# Minibinder changes against a Hyphomicrobiales methyltransferase small domain-containing protein

The target was the methyltransferase small domain-containing protein from Hyphomicrobiales.

Target sequence: MDSVLLGAAVRAGTGQLLDLGAGVGTAGLVALSLDRAKEAVLVERDVATADLAAQNIDDNGFGERARVLPLDIMSPGPMKRAAGLAENFFDVVIANPPFFEAGQGTLAPETSRADARHMDGSALENWARCAAGCARGGGELIVIYPAQGLVHLLNAIAPRFGGVTVLPISPRSGEDATRLLVRGTKGSRAPLTLKATRALHGAAGRDLAPEFDAIFRGQAALDW

Starting binder: MPPPGLVITKAIAKQLFKEYFGDDDDIDDDDDDFQELYKELAKNMSFYEVVEEVRRRRRRRRR

Backbone model:
């Protein structure tokens, strides 16, 4: 679900897309299949997973429009450049980063808690820094993230991205959001916009809202 | 014009199944619910419709 939403969130007229931590490539490939982006680079550190992403590119006929870099985004800048990851180039960077919870280490002794807090802040900020380095001036970052991670996400992206838009997504009308789509512009100082929550379903019944039904059929992008 | 849609490979279907059903990282390729999902996605049906049907069938089997 999240990977489809992320790919559908890409703005029309995007030229060069970067998918950071692409996995098997679903989000980036959705953006290509909807013609929202012309070309994509998919970064995935696990070689076996990167190979599956390359197979998915070929199976969709995107060999002339997409490629995979088996690369850890936490690698030093010179190593990333040597691997072929362009700097200051991409029109949009998309990410579905792992959820970094501050509380995950609370089951361990106090010393382990301190280590967990240290790792949480560093990891998400490093994703945001990598994205900022790869985006062209005025390029966008788009992230899908759990709603409970809003504060950590905003803290990580705000130093490098402005004009941030937060789109909360709830399962049902009137319910709390469980997911966020967040976008920001590299170098912008424009204020944040918090959009009205969009519900996947109405207040009652099983049917998806028409917008999301079309998205999950691969027939539409998300306008936000 | 609607786009032609993404070709849902086995790897993509497995990822989408994990995203929907949550924390089970050990979904076996031979899992009956996963195999049903993958067959229905090959018919170009909505991912959400297929996953909802799999969830409904799991509830009936638990009875």

All structures and outcomes here were computed, and none was tested by experiment.

## Round 1: L6F+I12M+Y48F

L6F+I12M+Y48F was predicted to weaken binding, so the starting binder remained the baseline. Originally, loop residue L6 lay against target L29 and N60, and I12 in helix 1 met target N56. Y48 in helix 3 rested on target H201 and L208, with a hydrogen bond to the histidine. The variant could not be placed reliably on the target, and no single change could be blamed.

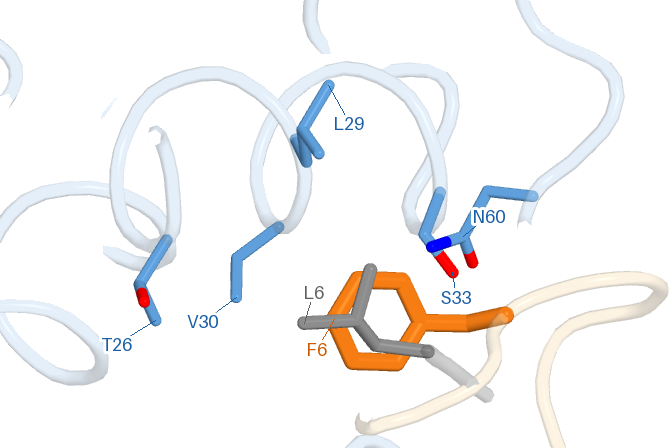
L6F near target T26, L29, V30, S33 and N60, with the old side chain gray, the new one orange and target residues blue. Dashes in these pictures mark polar contacts in a single prediction; the description keeps to bonds found in a majority of the models.

## Round 2: P3Q

P3Q left predicted binding about the same and was not kept. Neither proline nor the polar glutamine made a lasting contact with the target from this loop position.

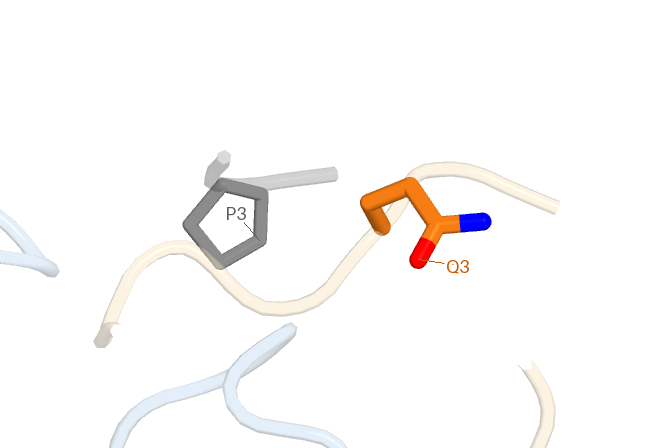
P3Q, with the old binder laid onto the new pose and no target residue close enough to draw.

## Round 3: E19H

E19H was predicted to weaken binding and was dropped. From helix 1, the glutamate had hydrogen-bonded to the backbone of target M1, D2 and S3, and to the S3 side chain. A carboxylate is well suited to accepting bonds from clustered amide and hydroxyl groups. Histidine probably could not reproduce that arrangement, although the variant's placement was too uncertain to show its contacts.

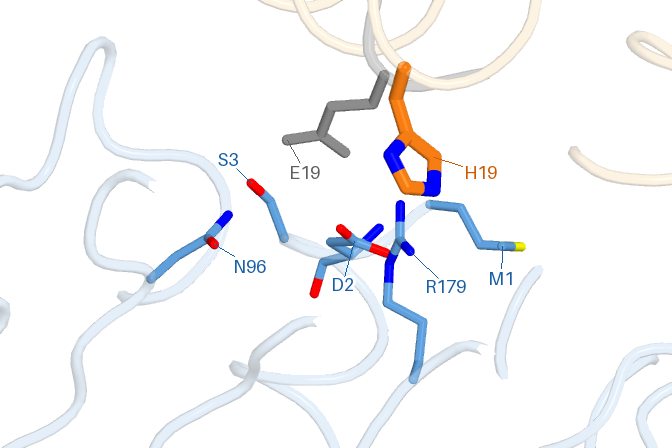
E19H, laid onto the earlier design's pose, with target M1, D2, S3, N96 and R179.

## Round 4: E49D

E49D made no appreciable difference to predicted binding, and the baseline stood. The shorter acid in helix 3 kept the salt bridge to target R217 and no longer sat near the like charge of target D213. Binder R59, however, came close to target R206, so one repulsion may have replaced another.

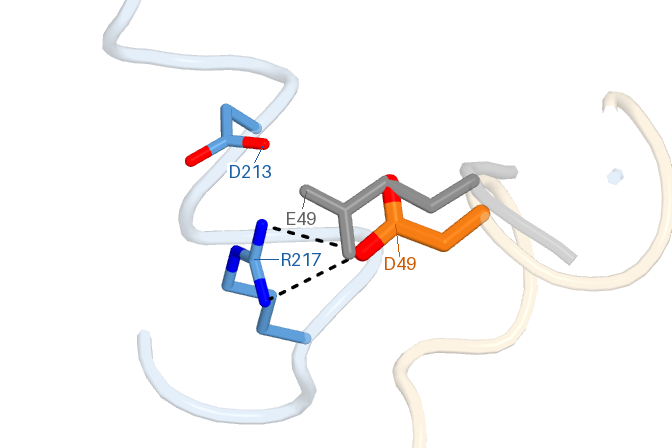
E49D beside target D213 and R217.

## Round 5: P3F+V7K+S46N

P3F+V7K+S46N was predicted to strengthen binding and became the baseline. All three changes were in loops. Where P3 had made no lasting contact, F3 settled against target V4, V30, F216, R217 and G218. K7 kept the backbone hydrogen bond to target N60 but lost valine's packing there. N46 retained serine's contact with target R217, reached F216 and hydrogen-bonded to D213. Binder F47 also came to rest on target M1, V4 and F216.

An aromatic ring covering a largely nonpolar patch could explain why this round helped when P3Q had not. The new bond from N46 was also a plausible contributor, and the changes were not tested separately.

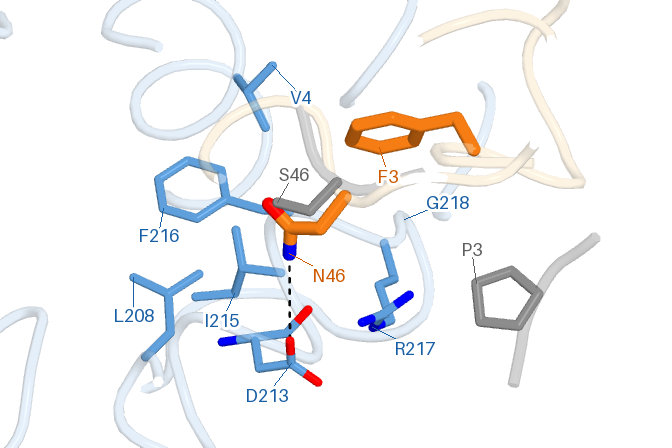
P3F and S46N, with the old binder laid onto the new pose, near target V4, D213, F216, R217 and G218.

## Round 6: F47L

F47L was predicted to strengthen binding greatly and was adopted. In helix 3, leucine gave up the ring's contacts with target M1 and V4, stayed against target F216 and formed a main-chain hydrogen bond with it. In helix 1, binder I12, L16 and E19 gained contact with target T26, V4 and D2, respectively. The smaller side chain may have let both helices seat more closely. The gain came despite losing the salt bridge from binder E49 to target R217.

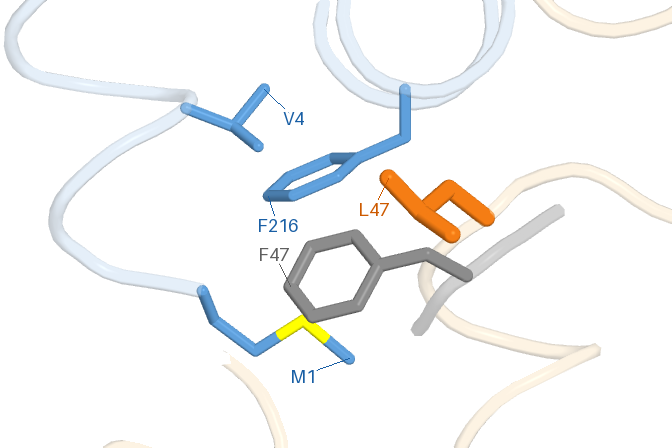
F47L with target M1, V4 and F216.

## Round 7: N44D

With N44D, predicted binding was essentially unchanged, so the baseline kept asparagine. N44 in helix 2 had only grazed target R217, whereas D44 made a backbone hydrogen bond to it. Binder T9 meanwhile lost its packing against target N56, which may have offset any benefit.

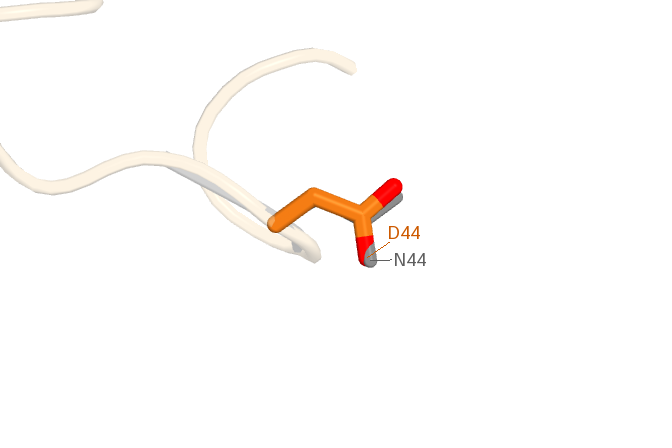
N44D, with no target residue near enough to be shown.

## Round 8: Q15S+D26E+M45L

Q15S+D26E+M45L was predicted to weaken binding and was set aside. Q15 in helix 1 had hydrogen-bonded to target S3 and T26 while lying against V24, but serine only brushed V24 and T26. In the loops, position 26 stayed off the interface and position 45 remained marginal to target R217. Binder E19 lost its contact with target D2 and its bond to N96, binder L47 lost its packing against target F216, and binder R56 approached the like-charged target R206. Serine's short reach was the likeliest cause, though it was not isolated.

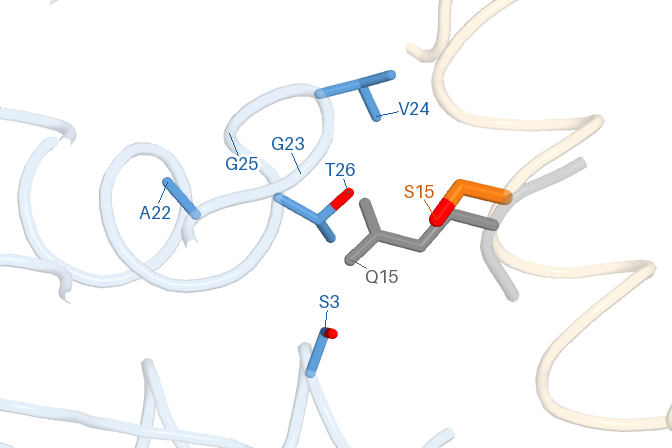
Q15S among target S3, A22, G23, V24, G25 and T26.

## Round 9: P4E

P4E was predicted to strengthen binding, giving a new baseline. The loop proline had rested against target G218. Glutamate kept that contact, added packing and a hydrogen bond with target Q219, and bonded main chain to main chain with target R217. Proline lacks an amide hydrogen and restricts the backbone, so replacing it may have allowed this pairing. Elsewhere, binder T9 lost packing with target N56, and binder R56 neared target R206.

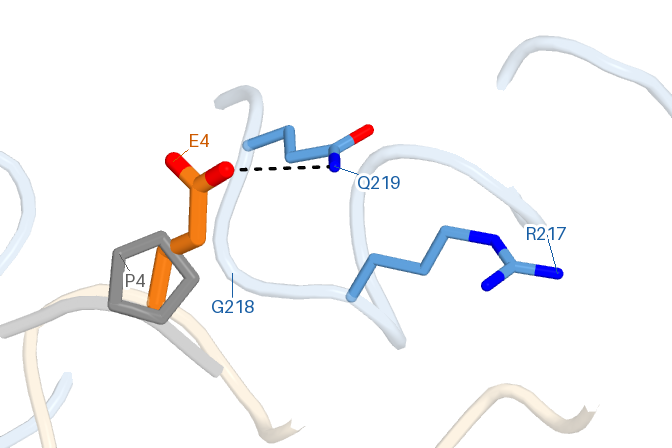
P4E alongside target R217, G218 and Q219.

## Round 10: Q15A

Q15A was predicted to weaken binding and was not retained. Alanine could not make glutamine's hydrogen bonds to target S3 and T26, and it scarcely reached V24. Binder I12 also lost contact with target T26. As a lone change, this supported the idea that position 15 needed a polar side chain of sufficient length.

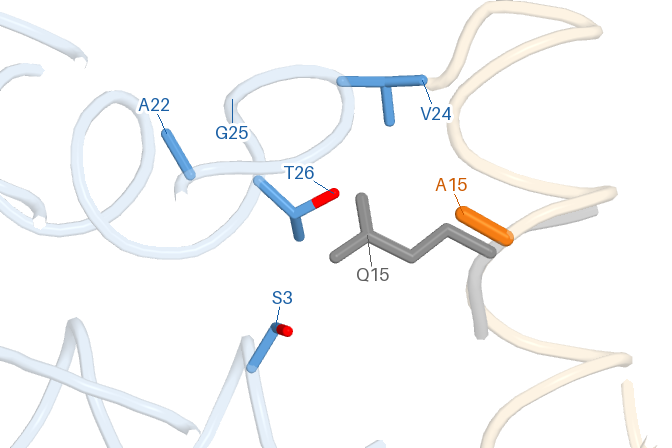
Q15A near target S3, V24 and T26.

## Round 11: K43S

K43S was predicted to weaken binding sharply, and lysine stayed. Neither residue engaged the target consistently from this helix 2 position, although binder L16 lost contact with target V4. Serine favors helices less than lysine does and may have disturbed the fold, but the contacts alone did not explain so large an effect.

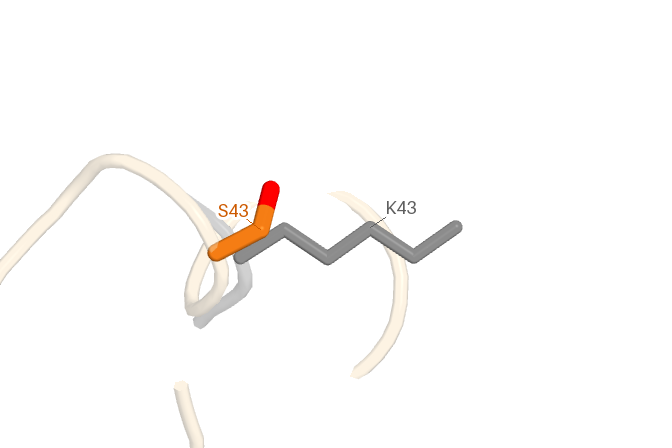
K43S, with no target residue within drawing range.

## Round 12: E4Q

Predicted binding held roughly level with E4Q, and the baseline retained E4. Glutamine preserved the main-chain bond with target R217 and the contact with G218, while losing the interactions with Q219. This suggested that the benefit of P4E owed more to backbone pairing than to negative charge or to target Q219.

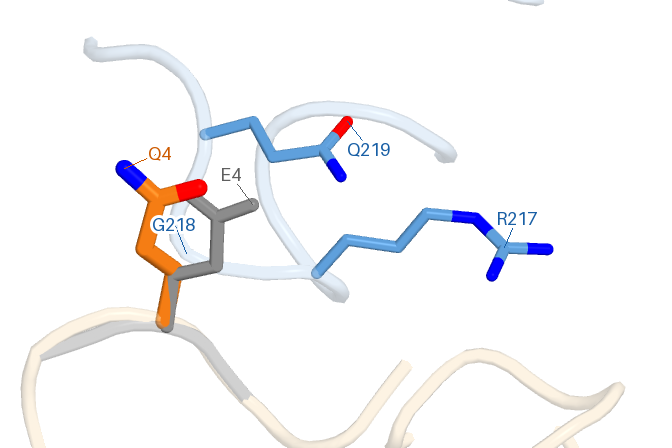
E4Q next to target R217, G218 and Q219.

## Round 13: N44D

N44D, now made on the baseline containing E4, was predicted to weaken binding and was rejected. Aspartate again turned a glancing contact with target R217 into a backbone hydrogen bond, and binder T9 regained packing against target N56. These contacts did not account for the decline. The contrast with round 7 suggested that a neutral change need not stay neutral in another background.

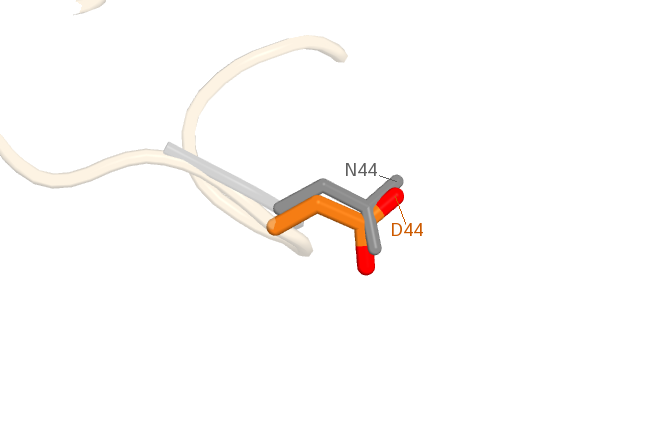
N44D in close-up, without any target residue near enough to draw.

## Round 14: L37F

L37F was predicted to weaken binding substantially and was discarded. Neither side chain at this helix 2 position had a persistent target contact. Even so, binder L16 lost its packing with target M1 and V4, as did binder E4 with target G218, while binder T9 regained it with target N56. The bulkier ring may have altered how the binder's helices fitted together, displacing residues that did face the target.

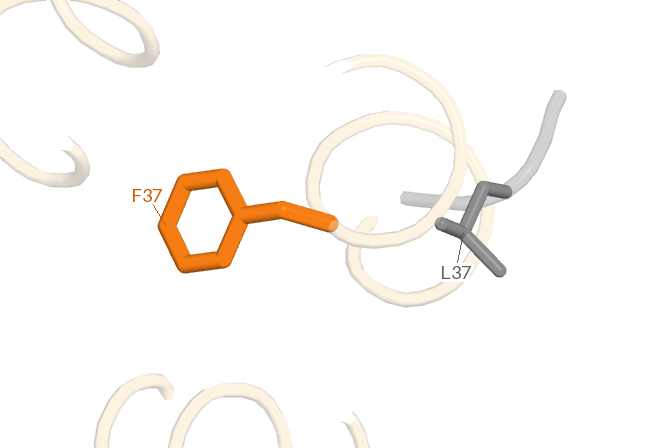
L37F, with the old binder laid onto the new pose and no target residue in range.

## Round 15: L16V

L16V was predicted to weaken binding, so leucine remained. From helix 1, L16 had nestled against target M1 and V4, whereas valine only skimmed those residues and T26. Binder V51 also lost contact with target M1, though binder T9 gained packing with target N56. Valine, shorter and branched nearer the backbone, probably could not fill this nonpolar site.

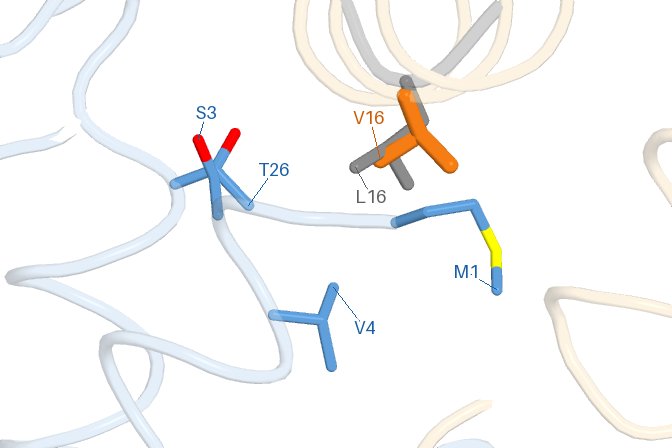
L16V with target M1, S3, V4 and T26.

## Round 16: P2A+A11S+D26E

P2A+A11S+D26E was predicted to weaken binding by a wide margin and was not adopted. In helix 1, S11 kept alanine's contacts with target V24 and L52 and added a hydrogen bond to target N56, against which binder T9 also packed. Loop position 2 still only grazed target R217, and position 26 remained uninvolved.

The contacts offered no clear explanation. A hydroxyl beside nonpolar residues may have been costly to desolvate, or losing proline may have loosened the binder's N-terminus.

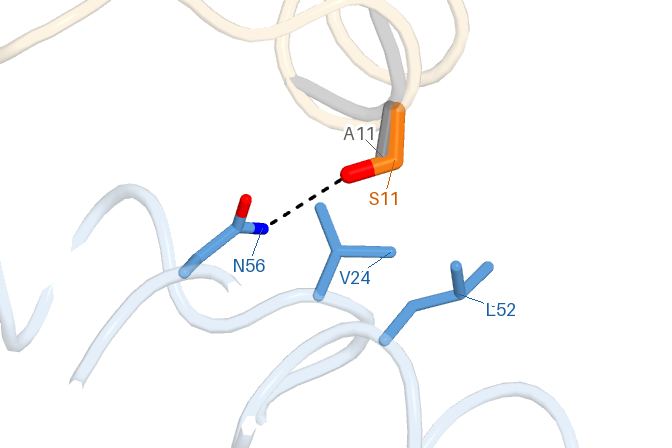
A11S beside target V24, L52 and N56.

## Round 17: A11S+L37F+R55K

A11S+L37F+R55K was predicted to weaken binding greatly, leaving the baseline as it was. S11 again added a bond to target N56 while staying against V24 and L52. Neither position 37 nor position 55 in helix 3 engaged the target, before or after. The losses at binder E4 and L16 and the gain at T9 matched those of L37F alone. That change could therefore have been enough to explain the result, and the effect of A11S itself stayed unresolved.

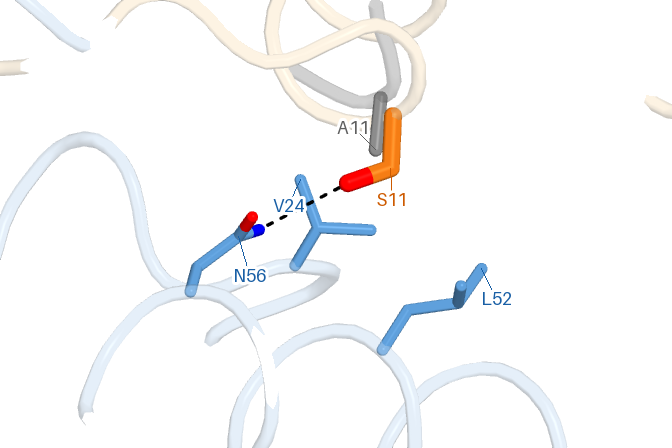
A11S with target V24, L52 and N56 around it.

## Round 18: Q15Y

Q15Y was predicted to weaken binding severely and was dropped. Tyrosine stayed against target V24 and gained packing and a hydrogen bond with target T49, but the bonds to target S3 and T26 disappeared. Serine and alanine had lost the same bonds, which pointed to the placement of glutamine's amide as the important feature. Extra bulk and a different partner apparently did not compensate.

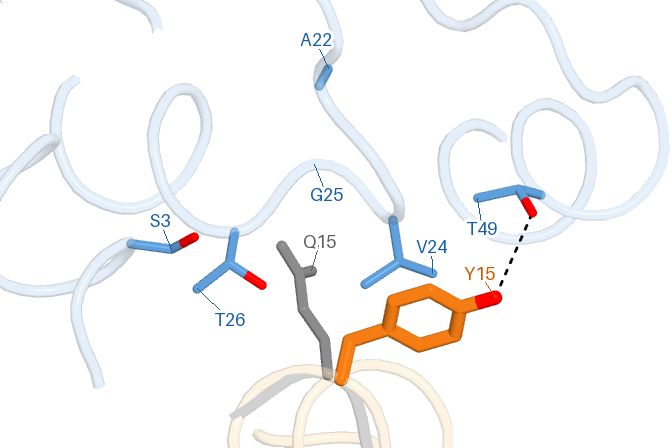
Q15Y among target S3, V24, T26 and T49.

## Final design: P3F+P4E+V7K+S46N+F47L

The best design was the baseline reached in round 9, combining the changes from rounds 5, 6 and 9. It was predicted to bind far more strongly than the starting binder, and its interface was modelled with confidence.

Final binder: MPFEGLKITKAIAKQLFKEYFGDDDDIDDDDDDFQELYKELAKNMNLYEVVEEVRRRRRRRRR

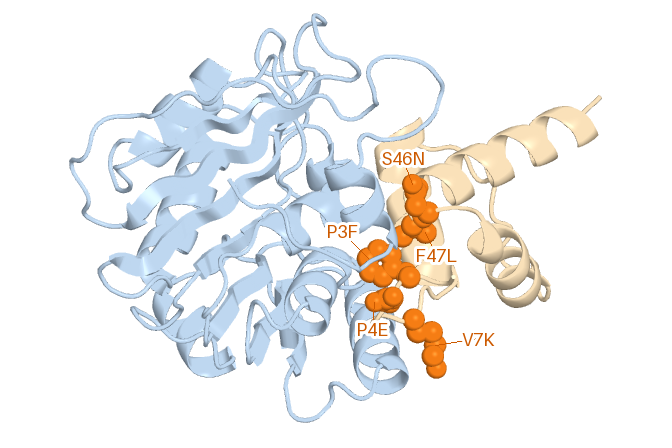
The whole final complex, with the target pale blue, the binder pale orange and side chains that differ from the start as orange spheres.

## What the predictions favored for this target

In binder helix 1, the predictions favored precisely placed polar groups: E19 for the backbone of target M1 to S3 and the side chains of S3 and N96, and Q15 for target S3 and T26. Nonpolar residues sat beside them, with L16 reaching target M1 and V4, I12 against target T26 and N56, and the small A11 against target V24 and L52.

Around target F216 and R217, they favored hydrophobic cover and backbone pairing. Leucine suited binder position 47 much better than phenylalanine, and either glutamate or glutamine at position 4 allowed a main-chain bond that proline had not made. The aromatic F3 and the amide of N46 also engaged this region, though their separate contributions were unknown. Binder Y48 covered target M1, L200, H201, L208 and F216, while binder L6 lay against target L29, V30 and N60.

The predictions argued against histidine at binder position 19, small or aromatic residues at 15, and shortening L16 to valine. K43S and L37F were strongly disfavored despite lying off the interface, so helix 2 appeared to matter as a support. A new hydrogen bond did not by itself signal stronger predicted binding, since the variants with D44, S11 or Y15 each gained one without improving.